A glutamate on a helix of the quinol monooxygenase YgiN, from Sphingobium, lay cradled in the backbone of an antibody loop. That loop was CDR-H2 of the starting Fv, while CDR-H3 and the light chain covered a neighboring stretch of charged and hydrophobic residues. All structures and binding outcomes described here were computed, not measured.

Target: MMLTILVTMTVKAEDADEFEAALNALIPLLRKTEPETLRFDCYRVARQDGVYRLLEAYTSREALDFHINNPATEAQRATFKRLLSGPTEVLTLTPLGGK

Starting Fv: VH: EVKLLESGGGLVQPGGSQKLSCAASGFDFSEFWMSWVRQAPGKGLEWIGEIGAGNTLKNYTPSLKDKFIISRDNAKNTLYLQMSKVRSEDTALYYCARNYLMSLDYWGQGTTLTVSS VL: DIVMTQAAFSNPVTLGTSASISCRSSKSILENSAYSYFYWYLQKPGQSPQLLIYQDSKRASGVPDRFSSSGSGTDFTLRISRVEAEDVGVYYCAQRIFDTVTFGGGTKLEIK

Co-folded model of the target and the binder:
């Protein structure tokens, strides 16, 4: 079934520019190569330099597994791993609706 | 037919270095993540790490990451494990495995590394 | 660090009866956790390991439906109905959390 997750990634403030550059490079690759990634909305947390939240949605668990293993974005995900200052946090969400 | 064939084992002195190889055939090697797993004599399986299809993202068991370097040559369909500063505890049968997404769906027969005292 | 605990030996079973192999993880796998995975592998005598169960409960290709996996949180059970002689070997559970895989110590299935 559809999977909705909230991901939090944290980097050192000094690495924020490099992290955001990799994120900005990854997003168009997702559009080109991941039709089953339904949502990938990225946010910088206000007044918390280096803290990011990503709202993601996938058609299935297999779609998420492809996203994690996608060769087209592997270089950017390697950059994220190098820059992370703590563990990635993931919450699975149940949509309640929206406007 | 998926085939994975490890090589490069043998006898190594403590403190030495060794490079293991895994030759892959029967599938498009460049599309798959690959893993190394070892098994000490009479012991269970120990995951060493994995490498992404693009040869840029690598994940290791934390206690092993400074001893082992995983690499690949997609033109030669070959996976490598570089070991440095080997100790007697590194004596094991070393397997390569293919990742299908998040699982290890095909395994080679393994190659034995023996670290002598 | 994650520790996967298995008893080294199962209770010996009679051919044609059911066997259960238990695995306990030191870190919970929640059903809705997108980055947590549970697996079962079988290593038959003298052979390389083979995948039995992936994505918590899905059978790998060629694995008979008499193999099933169940459990939640920290406790998981592999059930083998109608045990056959070819089922002899060591069964390993494994857990993946994000970018790290951990194997259990293995449980040897014995037939009396």
């Amino acid at each position: 079934m559809m999977l909705t997750i909230l991901v939090t990634m944290t980097v050192k403030a000094e690495d924020a520019d490099e992290f955001e550059a990799a994120l900005n490079a990854l997003i168009p690759l997702l559009r080109k190569t991941e039709p089953e990634t339904l949502r990938f909305d990225c946010y910088r947390v206000a007044r918390q330099d280096g803290v990011y939240r990503l709202l993601e949605a996938y058609t299935s668990r297999e779609a998420l597994d492809f996203h994690i293993n996608n060769p087209a974005t592997e270089a950017q995900r390697a950059t994220f791993k190098r820059l992370l200052s703590g563990p990635t946090e993931v919450l699975t969400l149940t949509p309640l609706g929206g406007k | 037919e998926v085939k994975l064939l490890e090589s490069g084992g043998g006898l190594v002195q403590p403190g030495g270095s060794q490079k293991l190889s895994c030759a892959a055939s029967g599938f498009d090697f460049s599309e798959f993540w690959m893993s190394w797993v070892r098994q000490a004599p009479g012991k269970g399986l120990e995951w060493i790490g994995e490498i992404g299809a693009g040869n840029t993202l690598k994940n290791y068991t934390p206690s092993l990451k400074d001893k082992f370097i995983i690499s690949r040559d997609n033109a030669k369909n070959t996976l490598y494990l570089q070991m440095s500063k080997v100790r007697s505890e590194d004596t094991a049968l070393y397997y390569c495995a293919r990742n299908y997404l998040m699982s290890l769906d095909y395994w080679g027969q393994g190659t034995t590394l023996t670290v002598s005292s | 660090d994650i520790v996967m605990t298995q008893a080294a030996f199962s209770n010996p079973v009679t051919l044609g009866t059911s066997a259960s192999i238990s695995c306990r993880s030191s870190k919970s796998i929640l059903e809705n956790s997108a980055y947590s995975y549970f697996y079962w592998y079988l290593q038959k005598p003298g052979q390389s390991p083979q995948l039995l169960i992936y994505q918590d409960s899905k059978r790998a290709s060629g694995v008979p439906d008499r193999f099933s996996s169940s459990g939640s949180g920290t406790d998981f059970t592999l059930r083998i109905s109608r045990v056959e002689a070819e089922d002899v070997g060591v069964y390993y559970c494994a857990q993946r959390i994000f970018d790290t895989v951990t194997f259990g110590g293995g449980t040897k299935l014995e037939i009396k």

Numbering runs sequentially along each chain, and the cradled glutamate was target Glu74. Antibody residues are marked heavy or light. Each trial was compared with the template, the best design up to that point.

The first trial changed heavy methionine 102 to tryptophan and light glutamate 31 to asparagine, and predicted affinity fell sharply. No reliable complex emerged. Heavy Met102, in CDR-H3, had rested against target Asp65 and Ile68, whereas light Glu31 had no stable contact. A rigid indole may have fitted poorly where a flexible chain had lain.

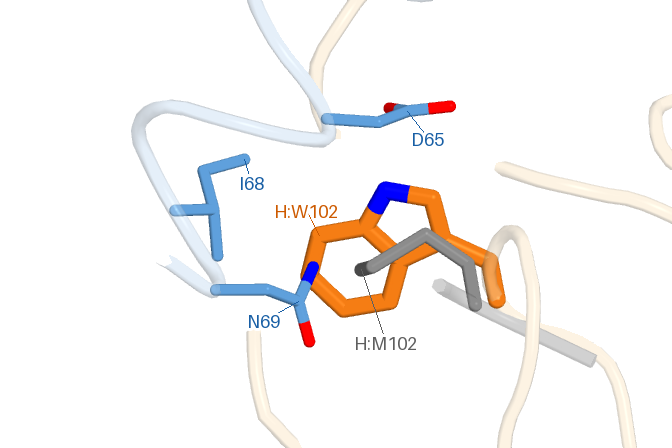
Heavy methionine 102 to tryptophan, overlaid on the template pose, with the old side chain gray, the new one orange and target Asp65, Ile68 and Asn69 blue. Here and below, any dashes link polar atoms that lie close in one sampled model; some don't hold up in repeat predictions, and the text doesn't count them.

Mutating heavy asparagine 55 to glycine and heavy leucine 57 to isoleucine was predicted to weaken binding greatly, leaving the placement uncertain. Both CDR-H2 residues had offered backbone hydrogen bonds to target Glu74, and the leucine also lay against Glu74, Ala78 and Lys81. Isoleucine branches nearer the backbone and may have distorted this fit.

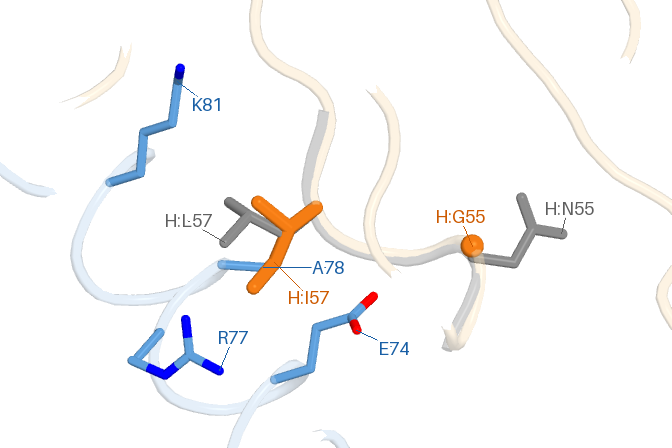
Heavy leucine 57 to isoleucine and asparagine 55 to glycine, overlaid on the template pose near target Glu74, Ala78 and Lys81.

The next trial combined heavy tryptophan 33 to asparagine, heavy leucine 57 to tyrosine, light serine 36 to aspartate and light glutamine 55 to asparagine. Predicted affinity was far lower, with no dependable orientation. The original residues had engaged target Asn69, the Glu74 helix, Arg61 and Asp65, respectively, so the loss could not be traced to any one.

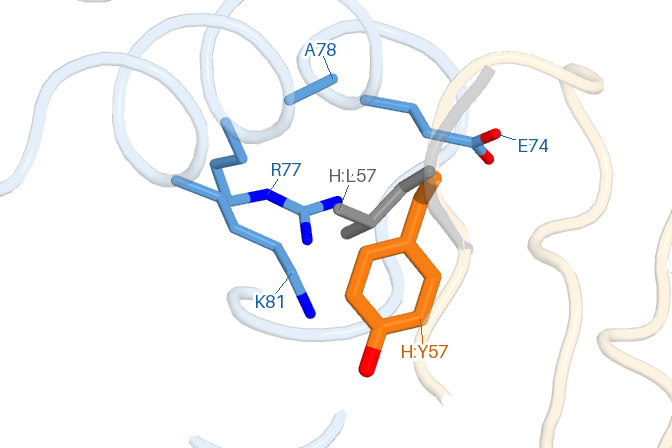
Heavy leucine 57 to tyrosine, overlaid on the template pose beside target Glu74, Arg77, Ala78 and Lys81.

In CDR-L1, light tyrosine 35 to threonine with light serine 36 to lysine was expected to hurt badly. The Fv found no convincing position. The tyrosine had covered target Leu64, Ile68 and Val90, a hydrophobic patch probably too broad for threonine. The serine backbone had hydrogen bonded to target Arg61, whose charge could repel a lysine.

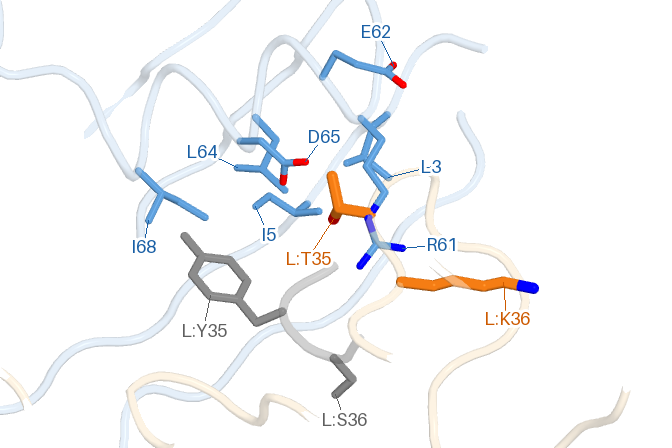
Light tyrosine 35 to threonine and serine 36 to lysine, overlaid on the template pose near target Arg61, Leu64 and Ile68.

With heavy leucine 101 to alanine and light aspartate 99 to asparagine, predicted affinity dropped steeply, and the complex could not be modelled with confidence. Alanine offered little to replace the leucine's contact with target Asp65. In CDR-L3, the neutral amide could not reproduce the aspartate's salt bridge to target Lys81. Either loss may have mattered.

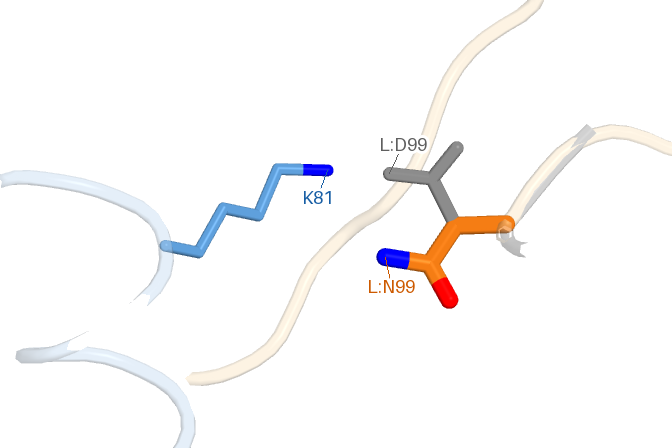
Light aspartate 99 to asparagine, overlaid on the template pose beside target Lys81.

Heavy threonine 56 to lysine, paired with light tyrosine 37 to phenylalanine, was predicted to weaken binding severely. No trustworthy arrangement resulted. The threonine had bonded to target Glu74 through both backbone and side chain, while the tyrosine had lain against target Arg61 and hydrogen bonded to Asp65. Both hydroxyls were removed, and a long lysine may have suited the compact cradle poorly despite its complementary charge.

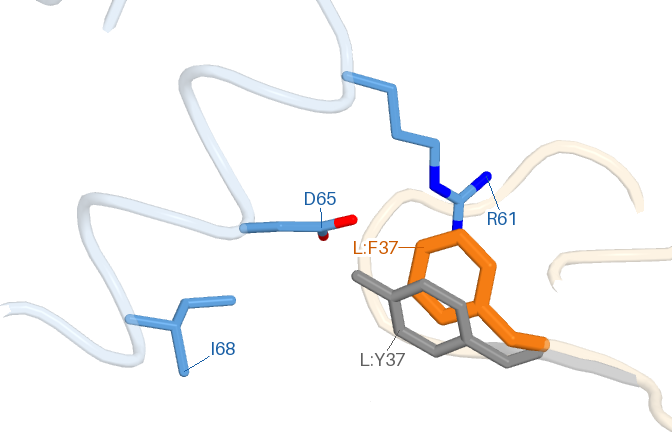
Light tyrosine 37 to phenylalanine, overlaid on the template pose near target Arg61, Asp65 and Ile68.

Changing heavy glycine 52 to threonine and heavy leucine 57 to valine gave a much lower predicted affinity and an unresolved binding mode. The glycine had only grazed target Glu74, but a side chain there might crowd the loop. Valine probably also lacked the leucine's reach along the target helix.

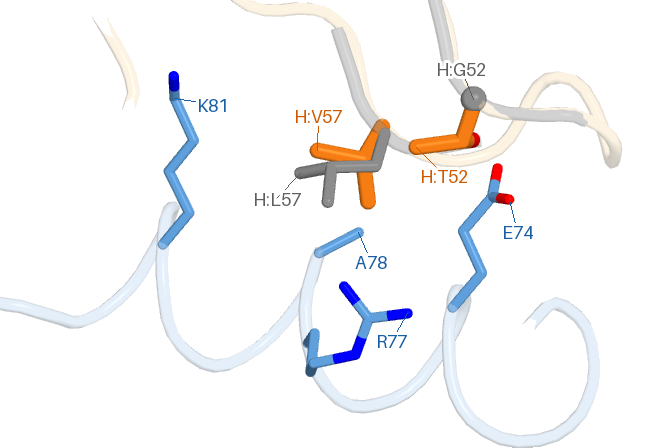
Heavy leucine 57 to valine and glycine 52 to threonine, overlaid on the template pose near target Glu74, Ala78 and Lys81.

Heavy methionine 102 to arginine, with light serine 33 to asparagine, was predicted to strengthen binding greatly. The arginine kept the contacts with target Asp65 and Ile68 and added a hydrogen bond to Asn69, suggesting that a flexible stem with a polar tip suited this spot. Light Asn33 only brushed the target, but neighboring light Asn32 gained a backbone-to-backbone hydrogen bond with target Thr92, on a strand. Heavy Leu101 also reached target Glu62. Either mutation could have contributed, and both entered the template.

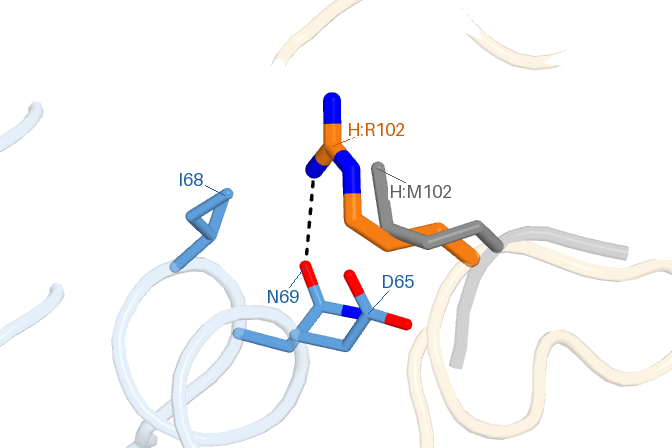
Heavy methionine 102 to arginine, with target Asp65, Ile68 and Asn69.

Heavy glycine 54 to aspartate and light tyrosine 37 to methionine left predicted affinity about the same. The aspartate retained a backbone bond to target Glu74 but brought like charges together, and heavy residues 55 to 57 lost their backbone bonds to that glutamate. The methionine gave up the hydrogen bond to target Asp65. Heavy Arg102 formed a salt bridge with Asp65, perhaps compensating, although it also approached target Arg61. The template was retained.

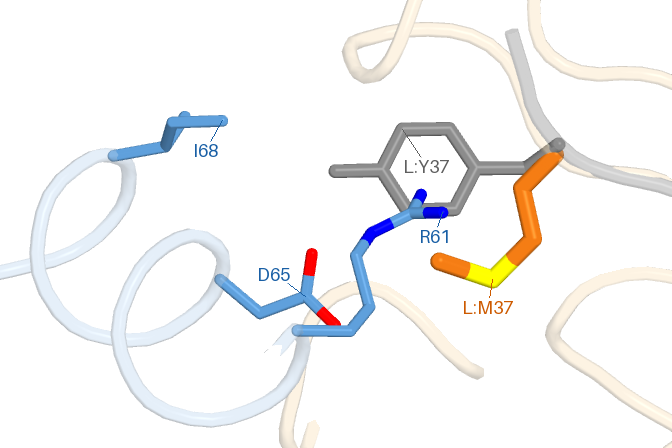
Light tyrosine 37 to methionine, with target Arg61, Asp65 and Ile68.

Another trial joined heavy glycine 54 to leucine, heavy leucine 57 to phenylalanine, light alanine 34 to glycine and light lysine 58 to valine. Predicted affinity plunged, and no credible complex was found. The heavy mutations added hydrophobic bulk around target Glu74. Light Ala34 had bonded through its backbone to target Arg61, and valine could not replace the CDR-L2 lysine's salt bridge to target Glu62.

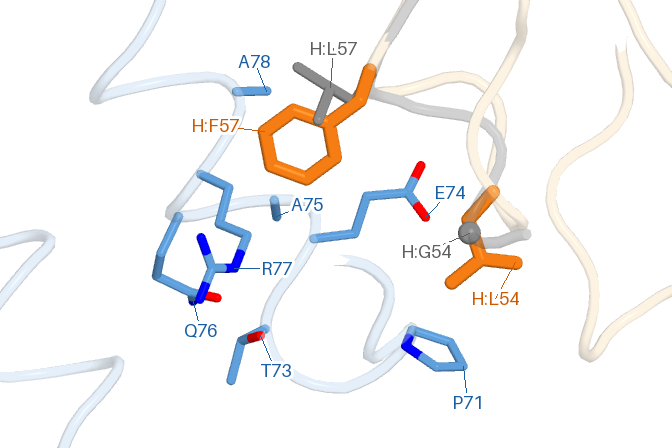
Heavy leucine 57 to phenylalanine and glycine 54 to leucine, overlaid on the template pose near target Pro71, Glu74 and Ala78.

Heavy glutamate 31 to glutamine together with heavy glycine 54 to threonine was expected to help. The threonine kept the backbone bond to target Glu74, nestled against it and added a side-chain hydrogen bond, although heavy Asn55 and Leu57 lost their backbone bonds to it. Heavy residue 31 merely skimmed target Pro71 before and after. A hydroxyl donating to the carboxylate was a plausible explanation, though it was not tested alone. Both mutations were carried forward.

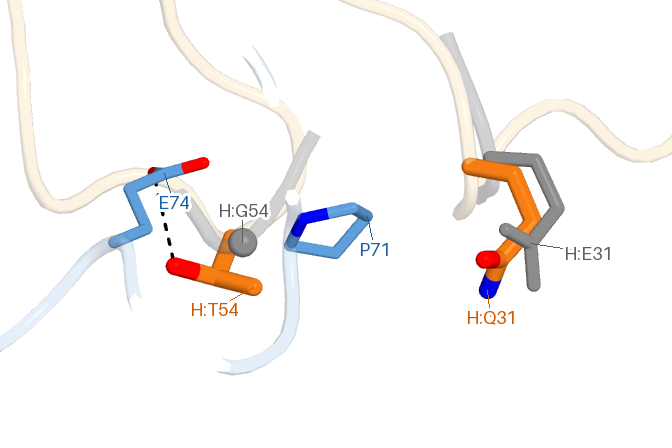
Heavy glycine 54 to threonine and glutamate 31 to glutamine, with target Pro71 and Glu74.

After heavy leucine 101 to aspartate and light asparagine 32 to histidine, predicted affinity was lower. The leucine had spanned target Glu62, Asp65 and Phe66, whereas the aspartate lost that packing and set a negative charge beside Asp65. The histidine relinquished the bonding to target Thr92, and heavy Arg102 lost its bond to target Asn69.

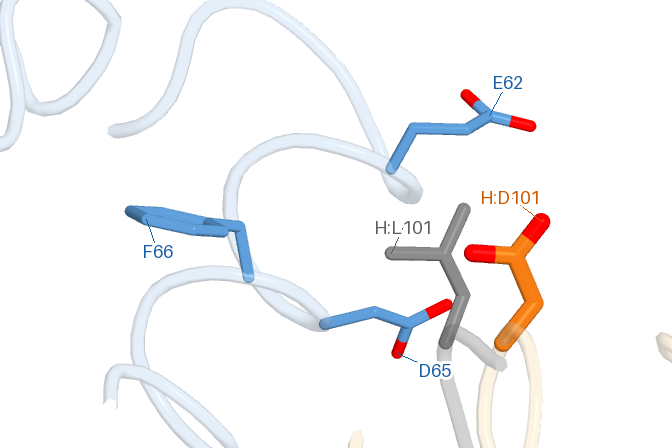
Heavy leucine 101 to aspartate, with target Glu62, Asp65 and Phe66.

A further trial combined heavy phenylalanine 32 to tyrosine, heavy asparagine 55 to glycine, heavy threonine 56 to serine and light serine 36 to tryptophan. Predicted affinity rose. Heavy Gly55 and Leu57 regained backbone bonds to target Glu74, while heavy Ser56 kept its own but lacked the threonine's side-chain bond. Smaller residues may have let the loop close around the carboxylate. Heavy Leu57 shifted its contact from target Lys81 to Arg77. Heavy Tyr32 made no lasting contact, and light Trp36 lost the backbone bond to target Arg61.

All of these mutations joined the template. Glycine at heavy 55 had also appeared in the second trial, which cast more suspicion on the isoleucine there, though the background differed.

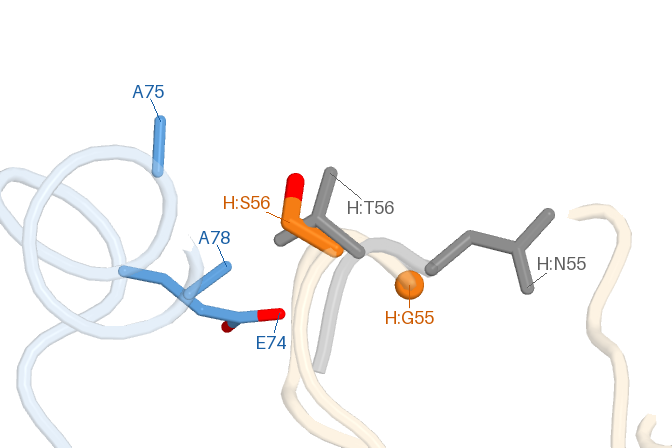
Heavy threonine 56 to serine and asparagine 55 to glycine, with target Glu74, Ala75 and Ala78.

Heavy threonine 54 to isoleucine with light aspartate 99 to methionine was predicted to weaken binding drastically. The Fv adopted a different pose, with the isoleucine at target Glu36 and Thr59 and the methionine against target Asp65 and Phe66. The threonine had engaged target Pro71 and Glu74, whereas the aspartate by then scarcely reached target Lys81. A larger, nonpolar side chain may have been unwelcome beside Glu74.

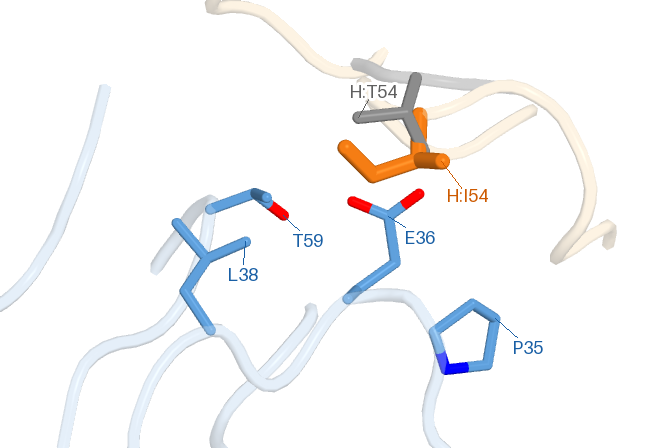
Heavy threonine 54 to isoleucine, with the template overlaid on the new pose near target Pro35, Glu36, Leu38 and Thr59.

Predicted affinity was essentially unchanged by heavy serine 56 to alanine and light phenylalanine 98 to leucine. Alanine preserved both the backbone bond and the packing at target Glu74, suggesting that the hydroxyl was dispensable. The leucine lost the phenylalanine's contact with target Ile68 and only brushed Thr88. Neither mutation was kept.

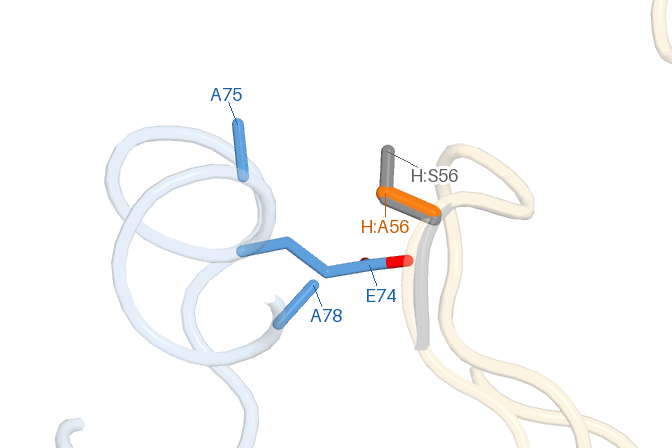
Heavy serine 56 to alanine, with target Glu74, Ala75 and Ala78.

Heavy glycine 52 to lysine and light tyrosine 37 to tryptophan were together expected to hurt greatly, and yielded no well-defined complex. The lysine put a long side chain where glycine had just skirted target Glu74. The tryptophan replaced the phenol bonded to target Asp65 with a larger ring. Crowding at either position was plausible.

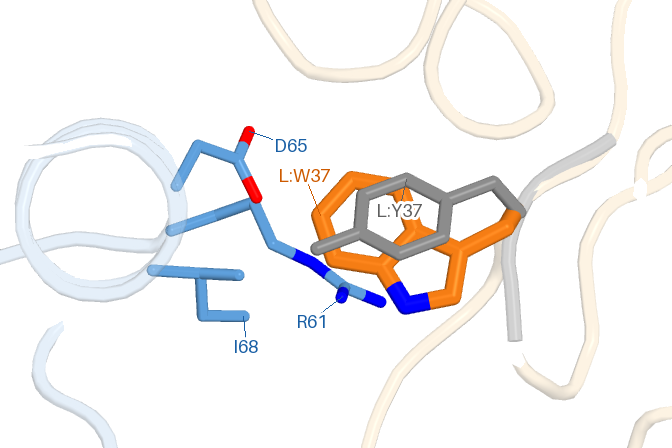
Light tyrosine 37 to tryptophan, overlaid on the template pose near target Arg61, Asp65 and Ile68.

The best design came from the thirteenth trial, with a confidently modelled interface and far higher predicted affinity than the start. It carried heavy Gln31, Tyr32, Thr54, Gly55, Ser56 and Arg102, with light Asn33 and Trp36.

Final Fv: VH: EVKLLESGGGLVQPGGSQKLSCAASGFDFSQYWMSWVRQAPGKGLEWIGEIGATGSLKNYTPSLKDKFIISRDNAKNTLYLQMSKVRSEDTALYYCARNYLRSLDYWGQGTTLTVSS VL: DIVMTQAAFSNPVTLGTSASISCRSSKSILENNAYWYFYWYLQKPGQSPQLLIYQDSKRASGVPDRFSSSGSGTDFTLRISRVEAEDVGVYYCAQRIFDTVTFGGGTKLEIK

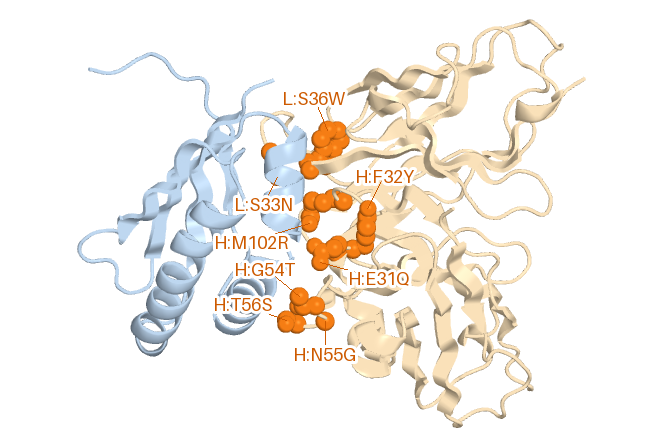
The final complex, with the target pale blue, the Fv pale orange and side chains that differ from the start as orange spheres.

Because mutations always came in groups, preferences at single positions remained inferences. Around target Glu74, the predictions favored a compact CDR-H2 offering backbone hydrogen bonds, with glycine at heavy 52 and 55, threonine at 54, a small residue at 56 and leucine at 57. Every design that replaced heavy Gly52 or Leu57, or put a large hydrophobic residue at heavy 54, was predicted to bind far more weakly.

Along target Glu62 to Asn69, the predictions favored leucine at heavy 101 and the long, polar-tipped arginine at heavy 102. The best design also retained heavy Trp33 at target Asn69, light Tyr37 and Gln55 at Asp65, and light Lys58 at Glu62, although methionine was tolerated at light 37. Light Tyr35 covered hydrophobic target Ile68 and Val90, and light Asn32 bonded to the strand at Thr92. The predictions argued against shrinking these hydrophobic contacts at heavy 101 and light 35, placing an acid at heavy 101 beside target Asp65, or crowding the loop that held target Glu74.